Researcher: The target is a DUF2946 domain-containing protein, or possibly one domain of it: MDDLVRQAMAKWPNVPDCYGWLGLDARGNWWMRDDRAQAAGAFDSGLPGARGSLLKHEKLIDFIQRNYASDARGCWYFQNGPQRVFVELEATPWIWRLQAPAPAQAQAPAQAQAQAQDAPSAGPLPQVSVHAHTGTPAEWRSCLLDETGRLYLHTTLGLGLVHTQDMTVAADWVEAGRWQPEAVLAAELPARYGFVRSPADFART

The starting nanobody, numbered sequentially along its chain, is: EVQLVESGGGVVQPGGSLRLSCVASRITVSNYIMAWYRQTPGNQRDWLATIWPGGSTSYADSVKGRFTVSRDNAKNTVYLQMNSLRPEDTALYYCRDPQDDYWGQGTLVTVSS

Predicted structure:
């Protein structure tokens, strides 16, 4: 482990299961929540100071993102060796980044293109590329729109919110009929998809 | 591997009741999120109800007040009690961990006179 990463993590309590100290916002940014931040309110409360301090240490962020997982309770955590640092979620466990399809001749070798031509007889179906805020690729399964206009994708990795900067790409696909969002209520998503927005609150109950 | 077996489906008249069962193996259901879903031909699967490891429950608006999810930890079984059944409740019903990607065979409920 990088010494700079070790120094940054020394701020967390040295306990096996650490609750309340880490947050993930709707833009995929990570937040450190010390005792003052936690006392100020819930991560998504909008109360002054409750969000905590934005993490900007790239090596720490990369380490968190490579070690991001969930448990059977639907609580998401950063696995820090033997310690689990549970994450307070503003929205969803994943934040999706979308990219227009890359040109086929730049990425596909001739053999792969020949194999794809043996499958469907229709012309090429350009696909939006989906990656989690962690950089992990995902394959979308369904699309959802909540009462506030937030768009979600359920993918092979689970449920995630589409990043606000990529809503133009998403809107093009919805308008073209490629995605047909199901209307949902934001409050139902944790129970429907089996995740917990606040593991700290969940652990107290 | 985890196995979940749904049962208790059948034919019932409108206004009737059924209790579905979901028997788990290789996991202790009280440690997992468990949820019920249903699907009609040609449609996406609808979420109905969830029970959390601590015993809390959540319901979709379409079934709230009519359906109750529960579990019996001694039998390692999750139940869906369905009351005041309507023809639109006719579907194939599934039980699973919402975080899982696997769908079993389900149990068929038919509500008709």
């Amino acid at each position: 482990m990088d010494d700079l990463v070790r120094q940054a993590m020394a701020k967390w309590p040295n306990v096996p299961d650490c609750y309340g100290w880490l947050g993930l916002d709707a833009r995929g940014n990570w937040w450190m929540r010390d005792d003052r931040a936690q006392a100020a309110g819930a991560f998504d409360s909008g109360l002054p100071g409750a969000r905590g301090s934005l993490l900007k240490h790239e090596k720490l962020i990369d380490f968190i993102q490579r070690n991001y997982a969930s448990d059977a309770r639907g609580c998401w955590y950063f696995q820090n060796g033997p310690q689990r640092v549970f994450v307070e979620l503003e929205a969803t466990p994943w934040i999706w980044r979308l990219q227009a399809p890359a040109p086929a001749q730049a990425q596909a070798p001739a053999q792969a293109q020949a194999q794809a031509q043996d499958a469907p007889s229709a012309g090429p179906l350009p696909q939006v590329s989906v990656h989690a805020h962690t950089g992990t690729p995902a394959e979308w399964r369904s699309c959802l729109l909540d009462e506030t206009g937030r768009l979600y994708l359920h993918t092979t990795l689970g449920l995630g919110l589409v990043h606000t900067q990529d809503m133009t790409v998403a809107a093009d696909w919805v308008e073209a009929g490629r995605w047909q969002p199901e209307a949902v209520l934001a409050a139902e998503l944790p129970a429907r998809y089996g995740f917990v927005r606040s593991p700290a609150d969940f652990a107290r109950t | 591997e985890v196995q979940l077996v749904e049962s208790g489906g059948g034919v019932v008249q409108p206004g009737g009741s059924l209790r579905l069962s979901c028997v788990a193996s290789r996991i202790t259901v009280s440690n997992y999120i468990m949820a019920w879903y249903r699907q009609t031909p040609g449609n996406q699967r609808d979420w109905l109800a969830t029970i959390w490891p601590g015993g809390s429950t959540s319901y979709a608006d379409s079934v709230k007040g009519r359906f109750t999810v529960s579990r019996d930890n001694a039998k390692n079984t999750v139940y869906l009690q369905m009351n005041s059944l309507r023809p639109e409740d006719t579907a194939l019903y599934y039980c699973r961990d919402p975080q899982d990607d696997y769908w079993g065979q389900g149990t068929l409920v038919t509500v008709s006179s």

Modeller: None of these binders has been made or tested, so all structures and effects on binding are computed predictions.

Researcher: Does predicted binding rise after Asn31Ser + Trp52His?

Modeller: No, it falls sharply, and the variant has no reliable pose. The binder's Asn31, in CDR1, only grazes the target's Ala72 and Arg73, whereas Trp52, in CDR2, rests against the target's Pro190, Ala191, Phe195 and Val196. A smaller, more polar histidine would cover that hydrophobic patch poorly. It is the likelier cause, though the two mutations are not separated here.

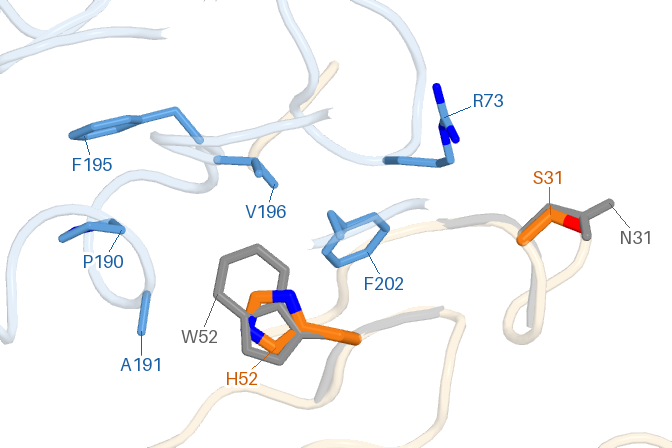
Asn31Ser + Trp52His overlaid on the starting pose near target Pro190, Ala191, Phe195 and Val196, with old side chains gray, new ones orange and target residues blue. Dashes in these pictures mark polar contacts in a single prediction; the discussion ignores those that don't recur across predictions.

Researcher: Imagine a variant that differs from the incumbent, still the starting design, only by Gln99His. How would its affinity compare?

Modeller: Predicted affinity is much lower. Gln99, in CDR3, hydrogen-bonds to the target's Ser70 and the backbone of Asp71, and lies against Gly194. With histidine, no dependable pose emerges. Its rigid ring probably cannot place a hydrogen-bond donor where a longer, flexible side chain can.

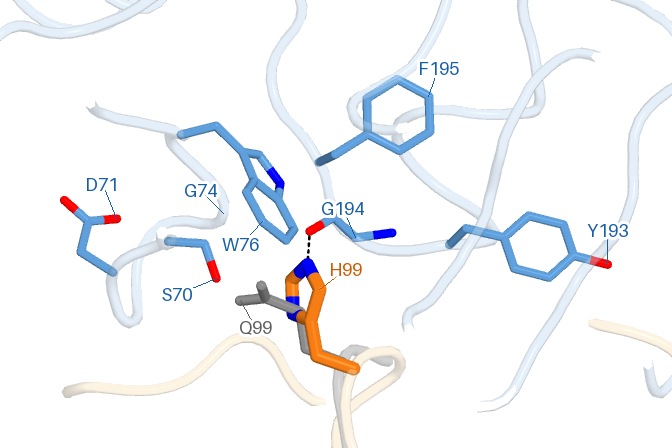
Gln99His beside target Ser70, Asp71 and Gly194.

Researcher: What does Pro98Tyr do to recognition of the target?

Modeller: Predicted recognition suffers badly. Pro98, also in CDR3, fits against the target's Tyr193 and Gly194, and the variant has no clear placement. Proline is compact and restricts the backbone, so tyrosine may both crowd the contact and loosen the loop.

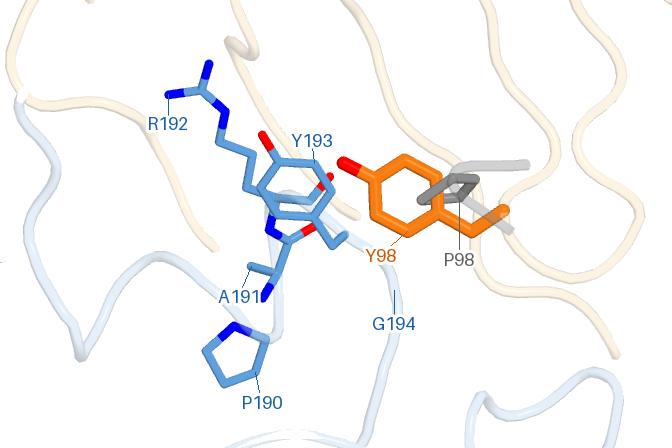
Pro98Tyr overlaid on the starting pose near target Tyr193 and Gly194.

Researcher: Does binding rise with Trp52Val?

Modeller: No, it is predicted to fall steeply, leaving the binding mode uncertain. Valine is hydrophobic, but probably far too short to span the target's Pro190, Ala191, Phe195 and Val196 as the indole does. Hydrophobic character alone seems insufficient here.

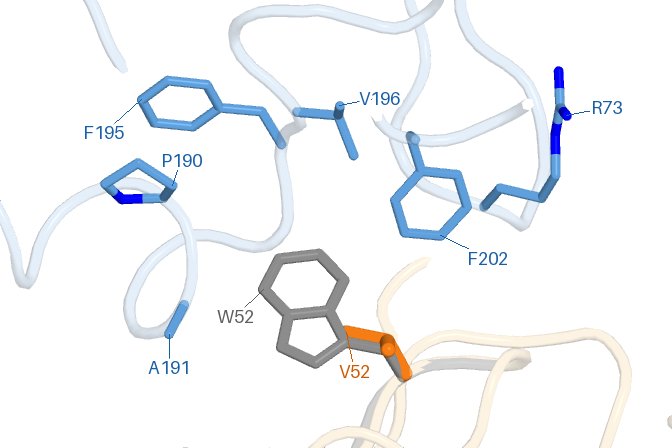
Trp52Val overlaid on the starting pose near target Pro190, Ala191, Phe195 and Val196.

Researcher: Suppose the only change is Ile33Gln. How does affinity compare?

Modeller: It is much lower in the prediction. Ile33, in CDR1, touches the target's Arg73 and Gly194, and glutamine yields no trustworthy complex. Glycine has no side chain, so a branched hydrocarbon can settle close to its backbone. A flexible polar amide may fill that space less well.

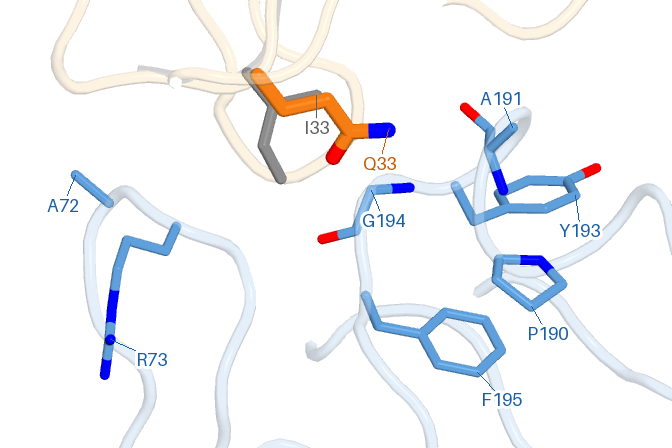
Ile33Gln overlaid on the starting pose near target Arg73 and Gly194.

Researcher: Help me understand the effect of Trp52Tyr on recognition.

Modeller: Modelled recognition suffers greatly, with no settled pose. Tyrosine keeps an aromatic face, but offers one ring and a hydroxyl in place of two fused rings. Taken with valine, this suggests that the patch around the target's Phe195 needs the breadth and shape of tryptophan.

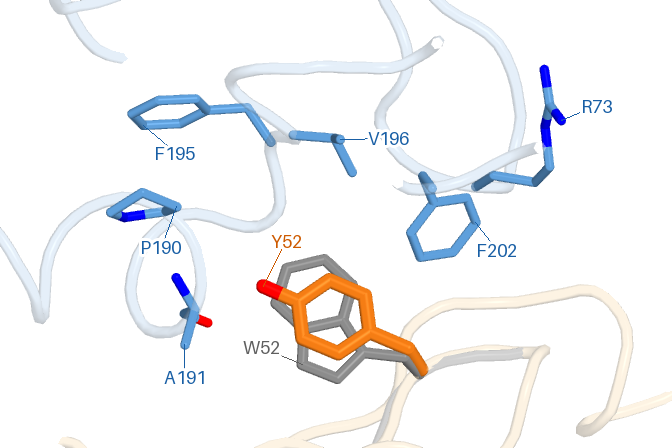
Trp52Tyr beside target Pro190, Ala191, Phe195 and Val196.

Researcher: Determine whether binding rises after Tyr59Lys.

Modeller: No, predicted binding drops a long way, and the pose becomes unreliable. Tyr59, at the end of CDR2, only brushes the target's Glu188, which a lysine might have attracted. So slight a contact does not explain the loss. The ring may instead support the nanobody's own structure.

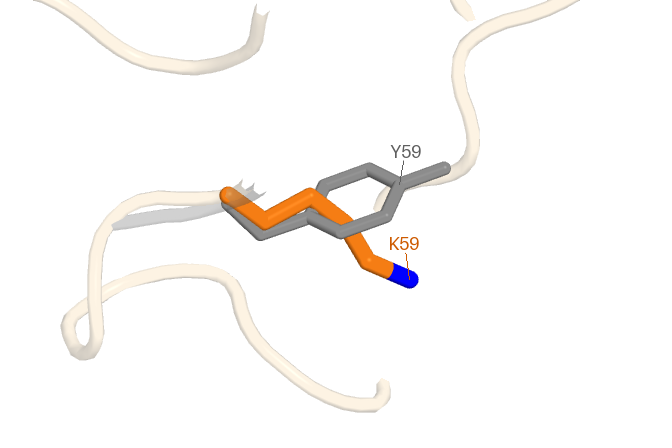
Tyr59Lys overlaid on the starting pose, with no target residue near enough to be drawn.

Researcher: Imagine the incumbent with just Ile33Ser. How would its affinity compare?

Modeller: Expected affinity is far lower, with no convincing placement on the target. Serine removes most of the hydrocarbon that meets the target's Arg73 and Gly194. Both a long and a short polar residue now fare badly here, which points to a need for nonpolar bulk of the right shape.

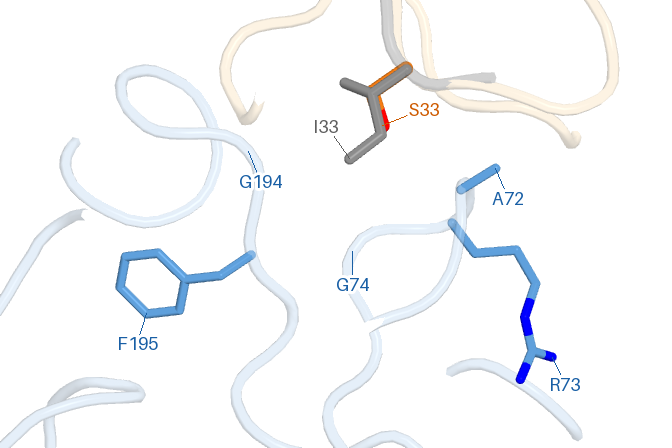
Ile33Ser overlaid on the starting pose near target Arg73 and Gly194.

Researcher: How does Thr50Arg + Ser58Asp affect recognition?

Modeller: It suffers heavily in the prediction, and no firm pose remains. Both positions lie in CDR2 and face Ala191, in a target helix. Thr50 sits against that alanine and hydrogen-bonds to its backbone, while Ser58 hardly reaches it. Arginine could be too large for threonine's place, but aspartate adds a charge too, and either might contribute.

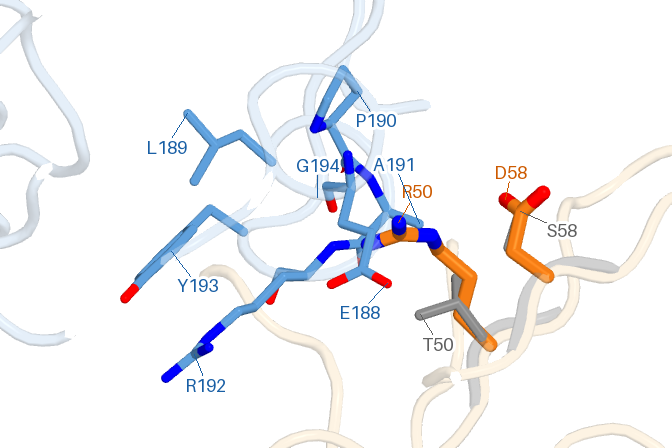
Thr50Arg + Ser58Asp overlaid on the starting pose near target Glu188, Ala191 and Arg192.

Researcher: Does binding rise after Tyr32Met + Asp101Asn?

Modeller: No, computed binding falls sharply, and the complex is poorly defined. Tyr32, in CDR1, leans on the target's Ala72, and Asp101, in CDR3, forms a salt bridge with the target's Arg141. Asparagine keeps the size but removes the charge that bridge needs. That is a plausible cause, although methionine cannot be ruled out.

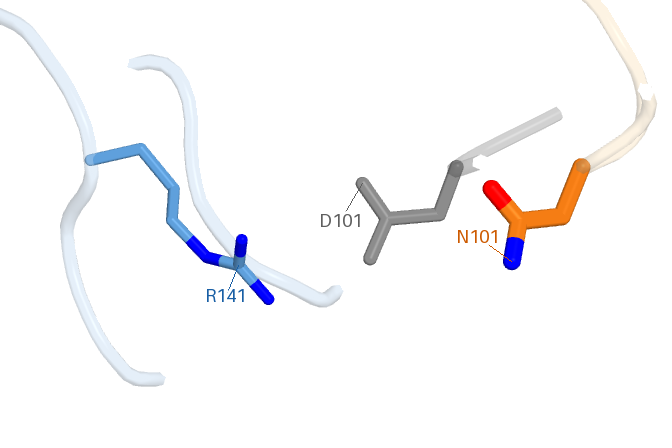
Asp101Asn overlaid on the starting pose near target Arg141.

Researcher: Take a variant carrying only Thr50Leu. How does its affinity compare?

Modeller: Predicted affinity is much lower, without a dependable pose. Leucine is larger than threonine and lacks a hydroxyl to offer the backbone of the target's Ala191. This single mutation suggests that the position needs a small hydrogen-bonding side chain, which also fits the earlier arginine result.

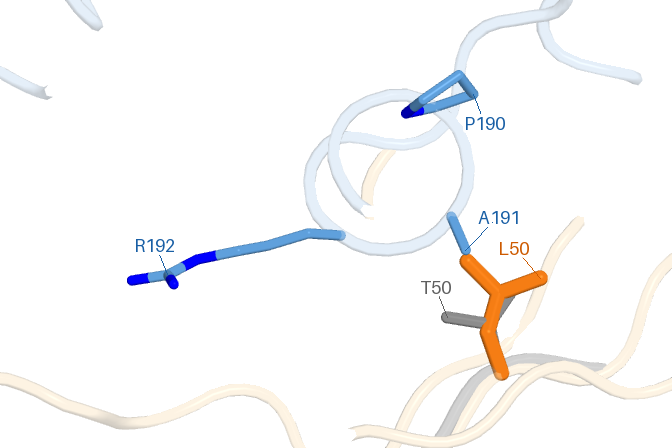
Thr50Leu overlaid on the starting pose near target Pro190, Ala191 and Arg192.

Researcher: I wonder what Gln99Arg does to recognition.

Modeller: Predicted recognition improves, and this variant becomes the incumbent. Arg99 keeps the hydrogen bond to the backbone of the target's Asp71 and the contact with Gly194. It gives up the bond to Ser70 but now lies against Ala72. Unlike histidine, arginine has a long flexible stem, which plausibly lets it pack while still delivering a donor to the backbone. The Ser70 bond appears dispensable.

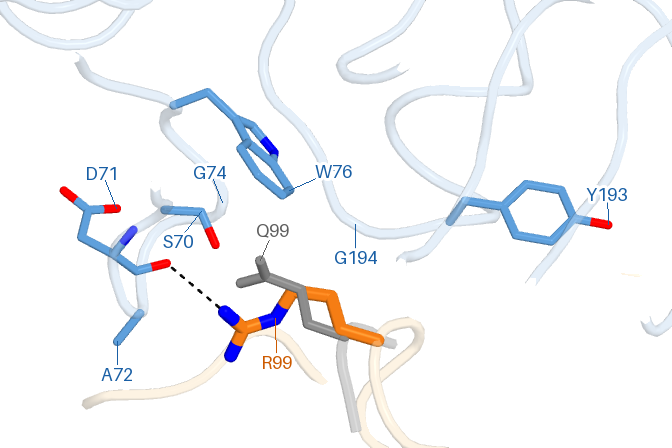
Gln99Arg beside target Ser70, Asp71, Ala72 and Gly194.

Researcher: With Arg99 in place, does binding rise after Ile33Tyr + Asp101Trp?

Modeller: No, it is predicted to fall steeply, with no credible pose. Tyrosine may be too bulky for Ile33's place by the target's Arg73 and Gly194. Tryptophan could in principle stack on the target's Arg141, but cannot keep the salt bridge that Asp101 makes there. Either mutation could account for the loss.

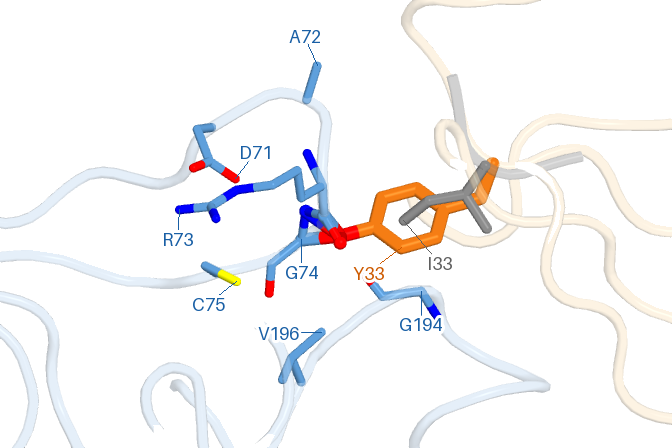
Ile33Tyr beside target Ala72, Arg73 and Gly194.

Researcher: Imagine the incumbent with Pro53Gln + Ser58Glu. How would affinity compare?

Modeller: Predicted affinity is higher, and both mutations carry forward alongside Arg99. In CDR2, Gln53 rests against the target's Arg73, as proline did. Glu58 now makes a real contact with the target's Ala191, which serine scarcely reached. The longer side chain may extend the packing, and removing proline may relax the loop, but neither can take the credit alone.

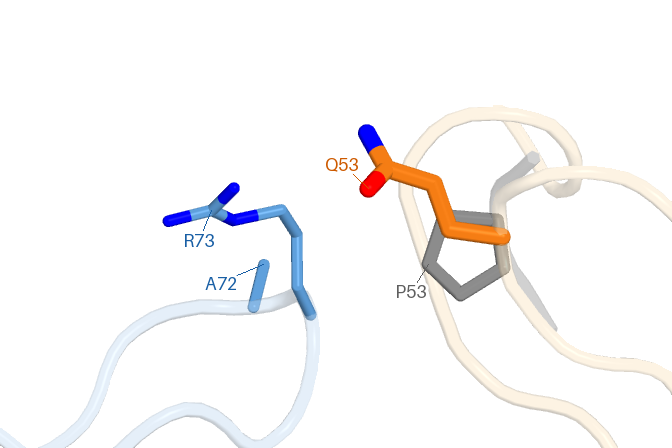
Pro53Gln beside target Ala72 and Arg73.

Researcher: What is the effect of Tyr32Ser + Arg99Val on recognition?

Modeller: Modelled recognition suffers badly, and the pose is unresolved. In the incumbent, Tyr32 only skims the target's Ala72, whereas Arg99 bonds to the backbone of Asp71 and lies along Ala72 and Gly194. Valine has neither that reach nor a side-chain donor, so more contact is at stake at position 99, though this pair alone cannot assign the cause.

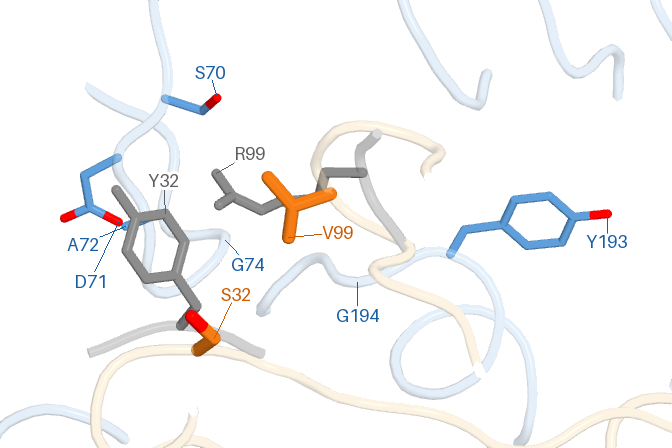
Tyr32Ser + Arg99Val near target Asp71, Ala72 and Gly194.

Researcher: Does binding rise with Tyr32Ser alone?

Modeller: Yes, predicted binding rises, and Ser32 joins the incumbent. That points to Arg99Val as the cause of the previous loss. Serine makes no lasting contact with the target, but other contacts shift. The framework's Gln44 gains a hydrogen bond to the backbone of the target's Ala183, and Gln53 meets the target's Ala72. The binder's Asp46 no longer sits near the like-charged target Glu182. In exchange, Ile33 leaves the target's Arg73, and Trp52 loses a contact with its Phe202. Removing the ring may let the nanobody settle in a better position.

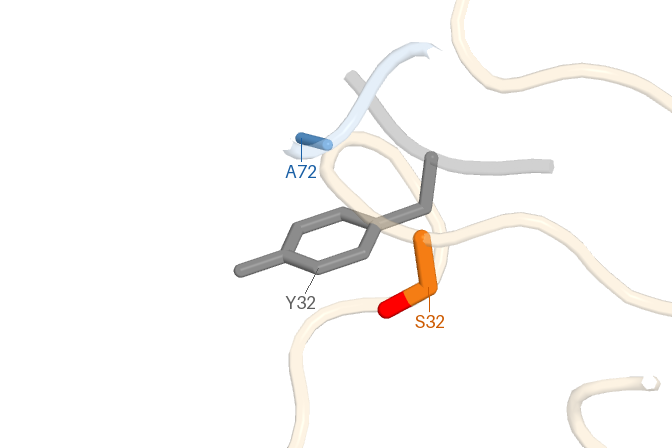
Tyr32Ser near target Ala72.

Researcher: Suppose a variant differs from this incumbent by Gln53Asn + Pro98Leu. How does its affinity compare?

Modeller: Predicted affinity is far lower, so the incumbent stands. Locally, little looks amiss: Asn53 keeps the contact with the target's Ala72, adds a hydrogen bond to its backbone and touches Arg73, while Leu98 meets the target's Tyr193 and Gly194 as proline did. Elsewhere, Arg99 trades Gly194 for Ala72, Gln44 loses its bond to Ala183, and the binder's Asp61 approaches the like-charged target Glu188. These shifts only partly explain so large a drop. Losing proline may disturb CDR3, consistent with Pro98Tyr, but this pair does not isolate it.

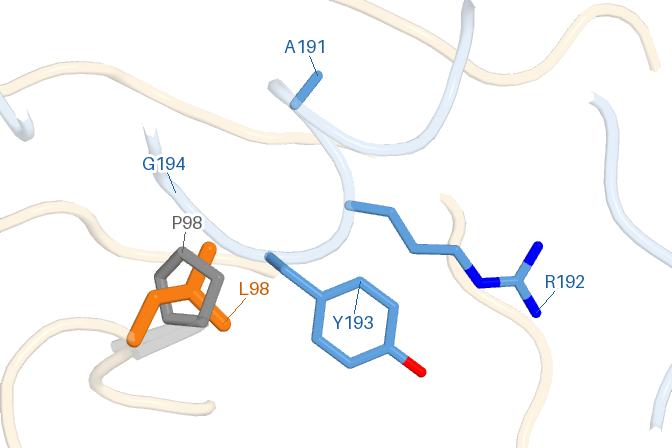
Pro98Leu beside target Tyr193 and Gly194.

Researcher: Which design is best overall, and what does this target want from a binder?

Modeller: The best carries Tyr32Ser + Pro53Gln + Ser58Glu + Gln99Arg. It has a confidently modelled interface and is predicted to bind far better than the start. Its sequence is: EVQLVESGGGVVQPGGSLRLSCVASRITVSNSIMAWYRQTPGNQRDWLATIWQGGSTEYADSVKGRFTVSRDNAKNTVYLQMNSLRPEDTALYYCRDPRDDYWGQGTLVTVSS

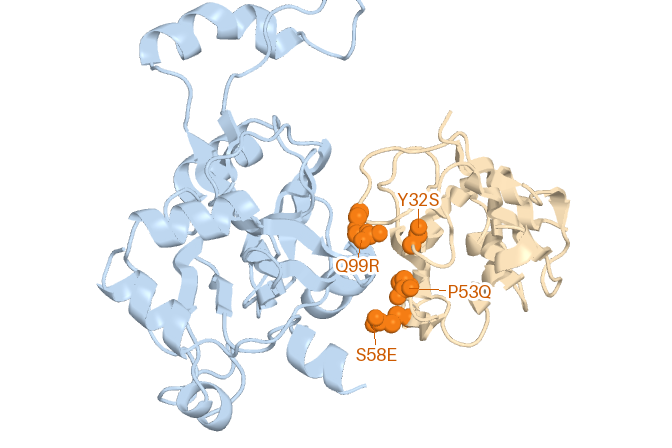
The final complex, with the target pale blue, the binder pale orange and the side chains that differ from the start as orange spheres.

Modeller: The predictions favor a binder that closely covers the target's stretch from Glu188 to Val196. That means a broad tryptophan at binder position 52 over Pro190, Ala191, Phe195 and Val196, a small hydrogen-bonding threonine at 50 against Ala191, and a branched isoleucine at 33 and compact proline at 98 against Gly194. The nanobody's framework contributes too, although no variant probes it: Trp47 covers the target's Glu188, Ala191 and Arg192, Tyr37 and the backbone of Arg45 hydrogen-bond to Arg192, and Gln44 reaches Ala183.

Around this core, they favor a long, flexible donor at 99, with arginine the best tried, to reach the backbone of the target's Asp71. Position 32 does better with a small serine than with tyrosine, and Gln53 and Glu58 are favored as a pair. Asp101 seems worth keeping for its salt bridge to the target's Arg141, though it is never changed alone.

The predictions argue against smaller side chains at 52, polar ones at 33, bulky ones at 50 or 98, short or rigid ones at 99, and lysine in place of Tyr59. More tentatively, they favor keeping the framework's acidic residues away from the target's Glu182 and Glu188.